Scientist: A tryptophan sits on a loop of our target, a DUF1905 domain-containing protein from Aureicoccus marinus, and both chains of our antibody Fv meet it.

The target sequence is: MTYQFSGKVWKSGENAGWVFVSLPKDIAKEIRKTLQWQEEGWGRMKATAITKHKEWETAIWFDKKQDTYLLPLKAEIRKKAQIELGDIIEVEVKL

The starting heavy and light chains are: VH: EVQLVESGGGLVQPGGSLRLSCAASGFSYDYIADTWVRQAPGKGLEWVSVITDDGRIGYADSVKGRFTISRHNSKNTLFLQMNSLRAEDTAVYYCARHDRLGGMSVWGQGTTVTVSS VL: DIQMTQSPSSLSASVGDRVTITCRASQSIGYNLNWYQQKPGKAPKLLIFAADFLSTGAPSRFSGSGSGTDFTLTISSLQPEDFATYYCQQDYNPTTATFGQGTKLEIK

Modelled complex:
């Protein structure tokens, strides 16, 4: 299953160091309806992500507070793709 | 940044009780559980107890029925009530926060509990 | 309970060596396996989470692999500061976490 969306880059907490883009809630509802059985442990689902022609193996995590999946943006990927906090990026997620 | 500081350790006789505290400061969006982990002198890490952000609680078999984990109103303070203490409970006790992505990403410095006659 | 068994219990290696440490779970835990480094007198430090994700601030010479029951931590080129004890830990069940017994890595 492949999903495409735009998302704003944000950082979790001032000191946590993790940078994310959130999936749109309508996409998250579809994923949970059809693929929730693939979630492991803390609500993790393995994924392949693509942005600005950079592809990497990763996961999405369901976040109860936002009621959606979060996609972490590894520091290596942010450097290669020149992604900064507050940017709006186009993302493709393959599950 | 999240910082964790344990307190309440000390020397206690077998059969005695202690209450450990873990004060948390800073904001953590990504953390979903608070955990106690101990390490006896010269030994490995042993998970002791966990309380999740939605209130689920777990205990290691070695402490079940004797230890009680709890969390104060704002999730700023974690407690471990330790009753009926035994010599094998002697350890450094750490509190740690379990990251949403997995793993215990933030640890305190530890507090020492010594159970000795 | 899910039991975690590390191998070896200790090893010695030279600076520059590639080092591998293994961890076996008593049942399938998917990718729910974390690796920690602990230096003497210090609290543990998270290195790897979810089997193969490098924690923020961990050196890139550390990597993890595996799924199901068999997992490996690799140090691609051992450095003097890597002298430590390494622990695996499962978080498959959110209310029961268990550690392996540890692997002590000695340099030289």
């Amino acid at each position: 299953m492949t999903y495409q969306f735009s998302g704003k880059v944000w950082k979790s907490g001032e000191n946590a160091g993790w940078v994310f883009v959130s999936l749109p809630k309508d996409i998250a509802k579809e994923i949970r309806k059809t693929l929730q059985w693939q979630e492991e442990g803390w609500g993790r689902m393995k994924a392949t992500a693509i942005t600005k022609h950079k592809e990497w193996e990763t996961a999405i995590w369901f976040d109860k507070k936002q009621d959606t999946y979060l996609l972490p943006l590894k520091a290596e990927i942010r450097k290669k793709a020149q992604i900064e906090l507050g940017d709006i990026i186009e993302v493709e997620v393959k599950l | 940044e999240v910082q964790l500081v344990e307190s309440g350790g000390g020397l206690v006789q077998p059969g005695g009780s202690l209450r450990l505290s873990c004060a948390a400061s800073g904001f953590s969006y990504d953390y979903i559980a608070d955990t106690w982990v101990r390490q006896a002198p010269g030994k490995g890490l042993e998970w002791v107890s966990v309380i999740t952000d939605d209130g689920r609680i777990g205990y290691a078999d070695s402490v079940k029925g004797r230890f009680t984990i709890s969390r104060h109103n704002s999730k700023n303070t974690l407690f471990l009530q330790m009753n009926s203490l035994r010599a094998e409970d002697t350890a450094v006790y750490y509190c740690a926060r379990h990251d949403r992505l997995g793993g215990m990403s933030v640890w305190g410095q530890g507090t020492t509990v010594t159970v000795s006659s | 309970d899910i039991q975690m068994t590390q191998s070896p219990s200790s090893l010695s290696a030279s600076v520059g060596d590639r080092v591998t440490i293994t961890c076996r779970a008593s049942q399938s835990i998917g990718y729910n396996l974390n690796w920690y480094q602990q230096k003497p007198g210090k609290a543990p430090k998270l290195l790897i989470f979810a089997a193969d994700f490098l924690s923020t601030g961990a050196p890139s010479r550390f990597s993890g692999s595996g799924s199901g029951t068999d997992f490996t931590l690799t140090i691609s080129s051992l450095q003097p500061e890597d002298f430590a004890t390494y622990y695996c830990q499962q978080d498959y069940n959110p209310t029961t976490a268990t550690f392996g017994q540890g692997t002590k890595l000695e340099i030289k």

Colleague: That is target W42, numbering sequentially along each chain, as we do for the antibody too. The site also includes the strand residues W18, F20 and W61. Every structure and binding effect here is computed, with nothing measured.

Scientist: Heavy D54, in CDR-H2, forms a salt bridge with target K64. Tell me if heavy D54N compromises binding.

Colleague: Yes, predicted binding is compromised, so D54 stays. Asparagine keeps the shape but drops the charge, which may matter beside a lysine. The model gives no reliable placement for N54, though, so that explanation is tentative.

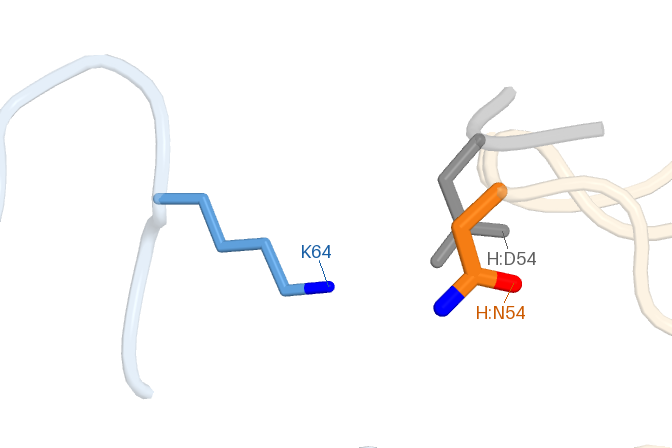
Heavy D54N beside target K64, with the old side chain gray, the new one orange and target residues blue. In every panel, a dashed line is a polar contact in that particular model; a bond that most other predictions lack is treated as absent in the text.

Scientist: Light Y31, in CDR-L1, lies against target R44 and K46 and makes a backbone hydrogen bond with E40. If we make light Y31A, do we lose affinity?

Colleague: No, we gain a great deal of predicted affinity, and this becomes the working design. Alanine only grazes E40 and R44, while light A50 shifts from target R44 to W61. Perhaps the ring holds the light chain away from a better seat.

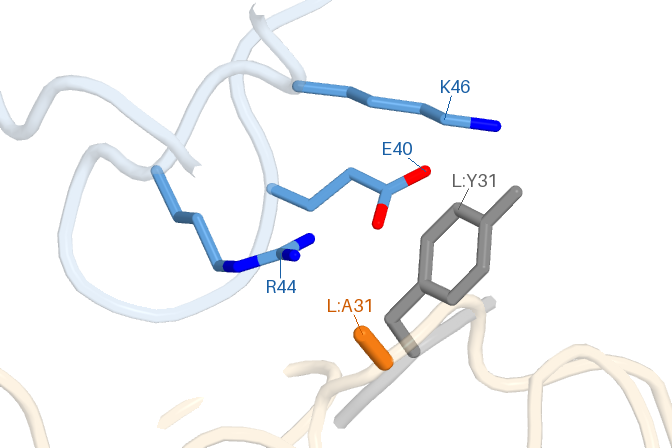
Light Y31A with target E40, R44 and K46.

Scientist: Light F53, in CDR-L2, touches target W18, T58, W61, P72 and K74. If you tried light F53Y, what would you anticipate for binding?

Colleague: A predicted decline, so we keep F53. Tyrosine hydrogen-bonds to T58 and still meets W18, W61 and K74, but loses P72. The new bond probably doesn't repay fitting a hydroxyl into this largely nonpolar patch.

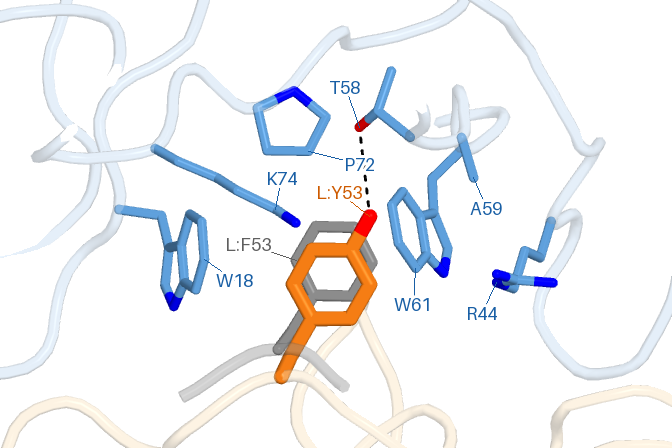
Light F53Y among target W18, T58, W61, P72 and K74.

Scientist: Heavy D30, in CDR-H1, hydrogen-bonds to target S12. Would you expect heavy D30K to loosen the hold?

Colleague: Yes, the modelled hold loosens, and D30 remains. Lysine gives up S12, lying along target E14 and bonding to N15 instead. A short hydrogen-bond acceptor may suit this loop better than a long, flexible cation.

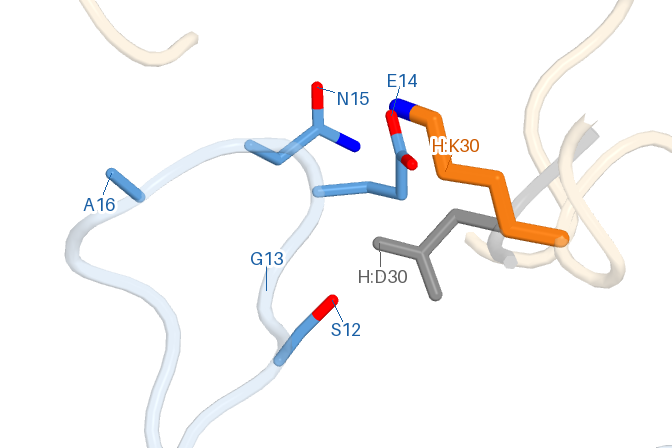
Heavy D30K near target S12, E14 and N15.

Scientist: Heavy A33, also in CDR-H1, rests against target W42. Tell me if heavy A33G compromises binding.

Colleague: It doesn't; it strengthens predicted binding and joins the working design. Glycine hardly meets W42, but heavy G102 gains a backbone hydrogen bond to that tryptophan, and heavy R100 reaches target F20. Removing the methyl seems to give W42 room to settle.

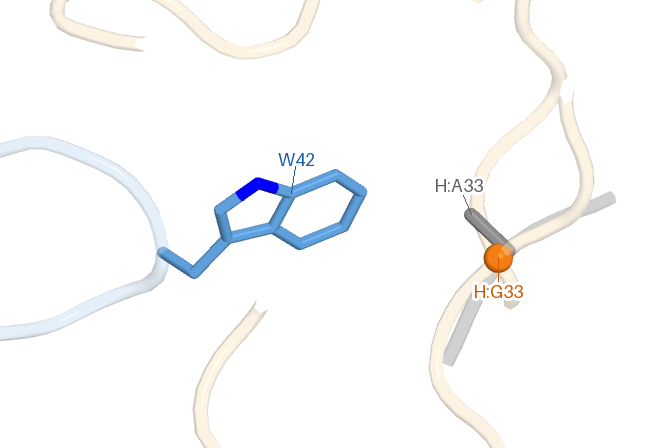
Heavy A33G beside target W42.

Scientist: Light D91, in CDR-L3, lies against target W42 and hydrogen-bonds to it. If we make light D91V, do we lose affinity?

Colleague: Yes, computed affinity falls, so D91 stays. Valine only brushes target G41 and W42. The heavy G102 bond also goes, and heavy R100 leaves target F20 and L70. A branched, nonpolar side chain cannot accept a hydrogen bond from the indole and may unsettle its neighbours.

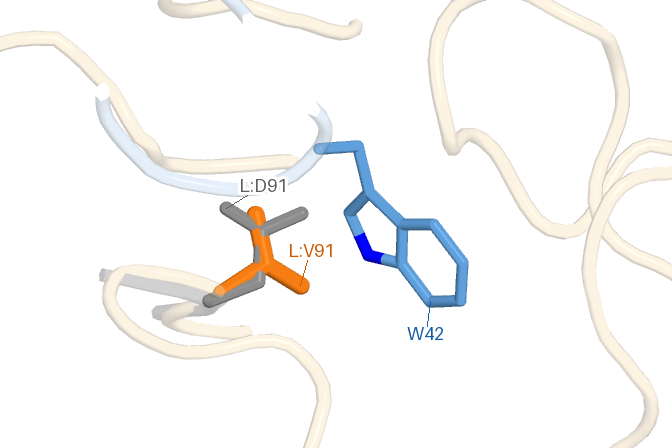
Light D91V beside target W42.

Scientist: Light F49, a framework residue, contacts target W18 and W61. What outcome would you anticipate from light F49V?

Colleague: A predicted improvement, which we carry forward. Valine keeps only W18, and the heavy G102 bond is lost. However, heavy D99 now hydrogen-bonds to W18, heavy V50 meets W42, and light D52 forms a salt bridge with target K74. A smaller hydrophobic group plausibly lets the surrounding loops close in.

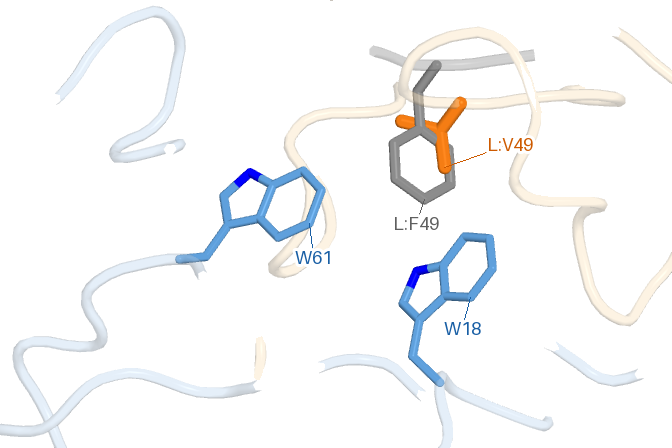
Light F49V with target W18 and W61.

Scientist: Heavy G33 has only slight contact with target W42. Would you expect heavy G33D to loosen the hold?

Colleague: Yes, it loosens sharply in the prediction, so glycine stays. Aspartate presses against W42, and heavy V50 loses its contact with that ring. Crowding, the cost of burying a charge, or both could be responsible.

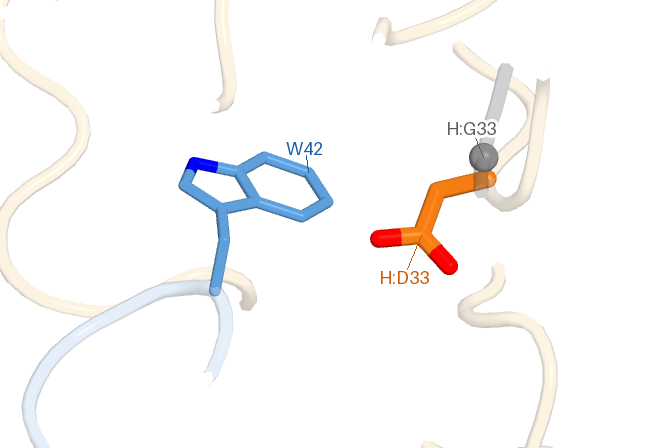
Heavy G33D beside target W42.

Scientist: At that same glycine by target W42, tell me if heavy G33S compromises binding.

Colleague: Yes, predicted binding is severely compromised, and we again keep glycine. Serine touches W42, while heavy I32 and V50 both lose it. Since alanine, aspartate and serine all trail glycine, charge alone can't be the explanation. Even a small side chain appears to get in the way.

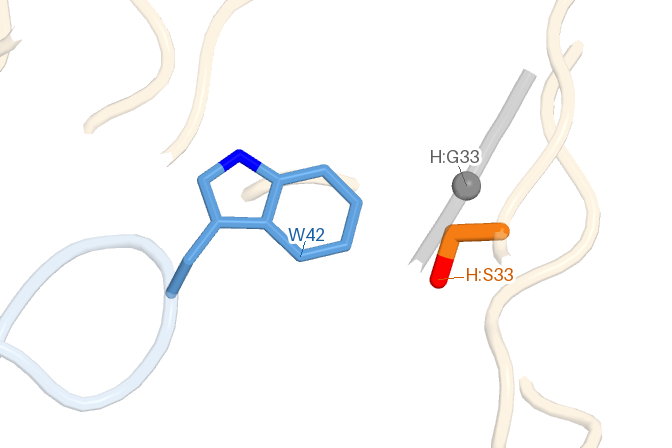
Heavy G33S beside target W42.

Scientist: Heavy R100, in CDR-H3, lies against target F20 and L70 and forms a salt bridge with D63. If we make heavy R100I, do we lose affinity?

Colleague: No, predicted affinity is about the same, and the working design retains arginine. Isoleucine touches F20, D63 and L70 without the salt bridge. That suggests nonpolar contact supplies much of this position's value.

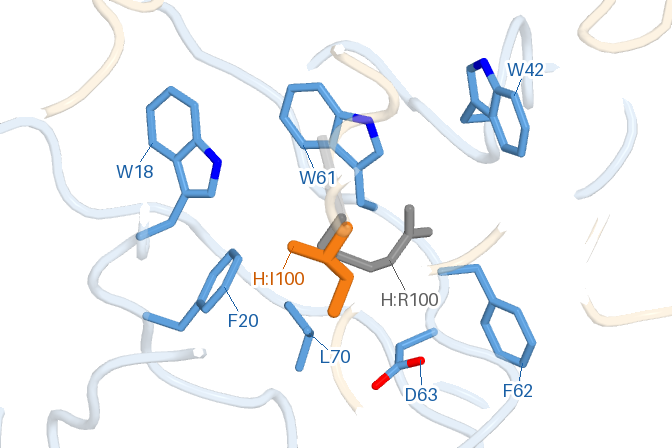
Heavy R100I among target F20, D63, L70 and their neighbours.

Scientist: Light P94, in CDR-L3, sits against target G41 and W42. If you tried light P94A, what would you anticipate?

Colleague: An improvement in computed binding, so it enters the working design. Alanine keeps W42 but not G41, and light D91 loses its hydrogen bond to W42. Those contacts don't explain the gain, though freeing the backbone from proline's ring might help. It also shows that the D91 bond itself is dispensable in this setting.

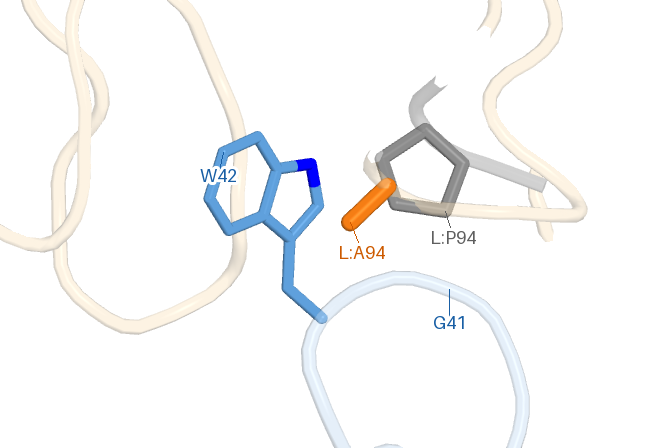
Light P94A with target G41 and W42.

Scientist: Light A31 just skims target R44. Would you expect light A31W to loosen the hold?

Colleague: Yes, it is predicted to loosen, so alanine remains. Tryptophan reaches target K46, but heavy R100 loses its contact with target W61 and its hydrogen bonds to the backbone of W42 and F62. As with tyrosine, a big ring here may shift the fit at the centre.

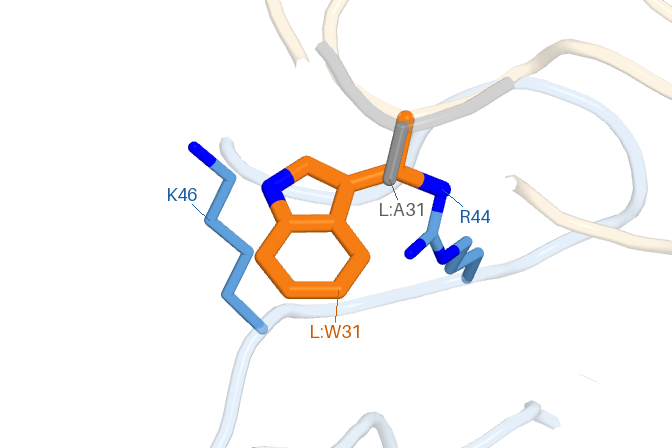
Light A31W with target R44 and K46.

Scientist: Heavy L101, in CDR-H3, nestles against target W18, F20 and W61, with a backbone hydrogen bond to W61. Tell me if heavy L101V compromises binding.

Colleague: Yes, the prediction is weaker binding, and we keep leucine. Valine retains those partners, yet heavy R100 again loses W61 and its bonds to the target backbone. A shorter side chain, branched nearer the backbone, likely fills this aromatic hollow less well and disturbs the loop.

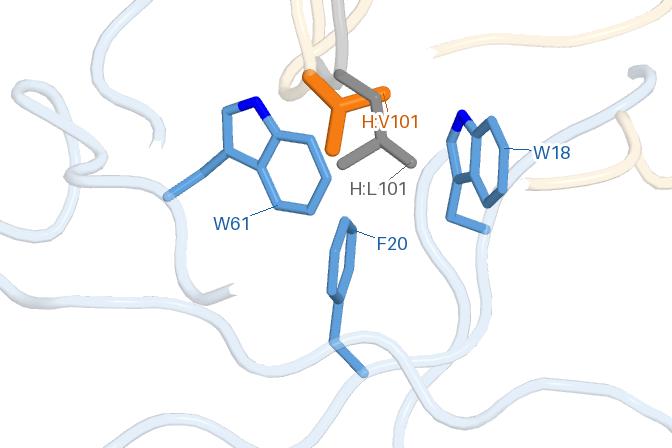
Heavy L101V against target W18, F20 and W61.

Scientist: Light T95, in CDR-L3, has no consistent contact with the target. If we make light T95L, do we lose affinity?

Colleague: No, modelled affinity is essentially kept, and threonine stays. Leucine finds no lasting partner either, which probably explains the indifference. Heavy R56 comes near the like-charged target K64, without evident net cost.

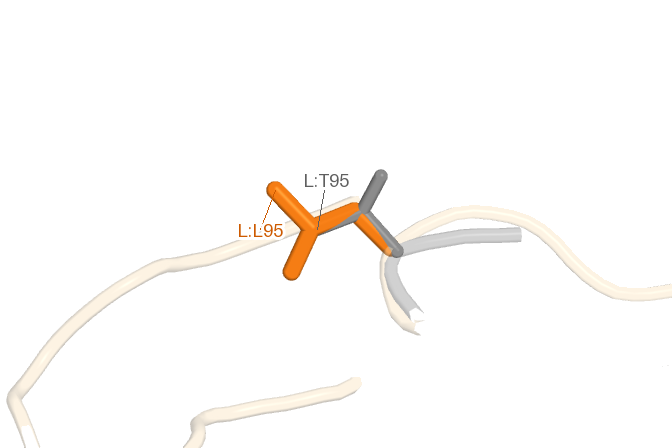
Light T95L, with no target residue close enough to draw.

Scientist: Light V49 rests on target W18. What would you anticipate for binding with light V49Q?

Colleague: A steep predicted decline, so valine stays. Glutamine scarcely reaches W18, and heavy R100 loses target W61 and its bond to the W42 backbone. Heavy Y29 gains hydrogen bonds to target D63 and Q66, apparently too little to compensate. With both phenylalanine and glutamine behind valine, this spot seems to need something compact and nonpolar.

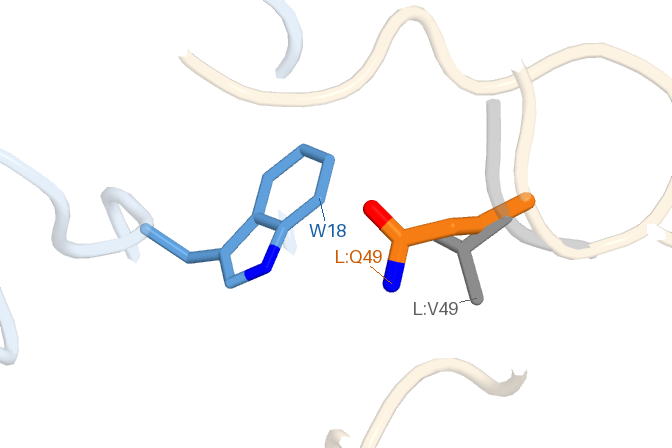
Light V49Q beside target W18.

Scientist: Which design comes out best overall?

Colleague: The one combining heavy A33G with light Y31A+F49V+P94A. It is predicted to bind far better than the start, with a confidently modelled interface.

Its sequences are: VH: EVQLVESGGGLVQPGGSLRLSCAASGFSYDYIGDTWVRQAPGKGLEWVSVITDDGRIGYADSVKGRFTISRHNSKNTLFLQMNSLRAEDTAVYYCARHDRLGGMSVWGQGTTVTVSS VL: DIQMTQSPSSLSASVGDRVTITCRASQSIGANLNWYQQKPGKAPKLLIVAADFLSTGAPSRFSGSGSGTDFTLTISSLQPEDFATYYCQQDYNATTATFGQGTKLEIK

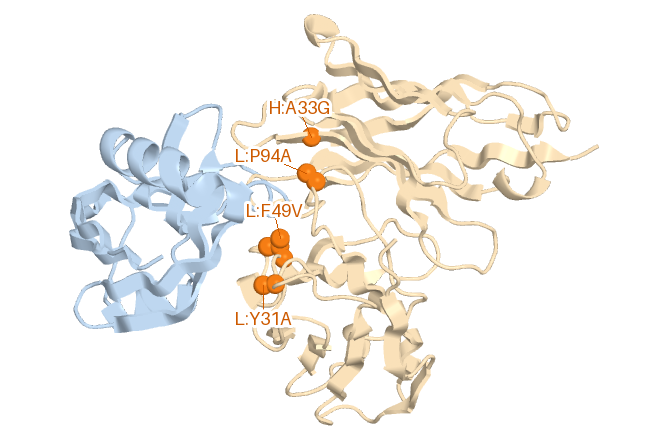
The final complex, with the target pale blue, the binder pale orange and side chains that differ from the start as orange spheres.

Scientist: So what does this target want from a binder?

Colleague: The predictions favor a close fit around its aromatic residues. Target W42 is surrounded by heavy I32, V50, T52 and H98 and light D91 and A94, and does best with glycine at heavy 33. The W18, F20 and W61 patch favors leucine at heavy 101, phenylalanine at light 53 and a compact hydrophobic residue at light 49. Heavy 100, against target F20 and L70, accepts arginine or isoleucine.

Around that core, the predictions favor keeping aspartate at heavy 30, at heavy 54 opposite target K64, and at light 91. They argue against large rings at light 31, a side chain at heavy 33, a polar group at light 49 or 53, and shortening heavy L101. Every retained swap makes a side chain smaller, so a residue can touch the target and still be standing in the way.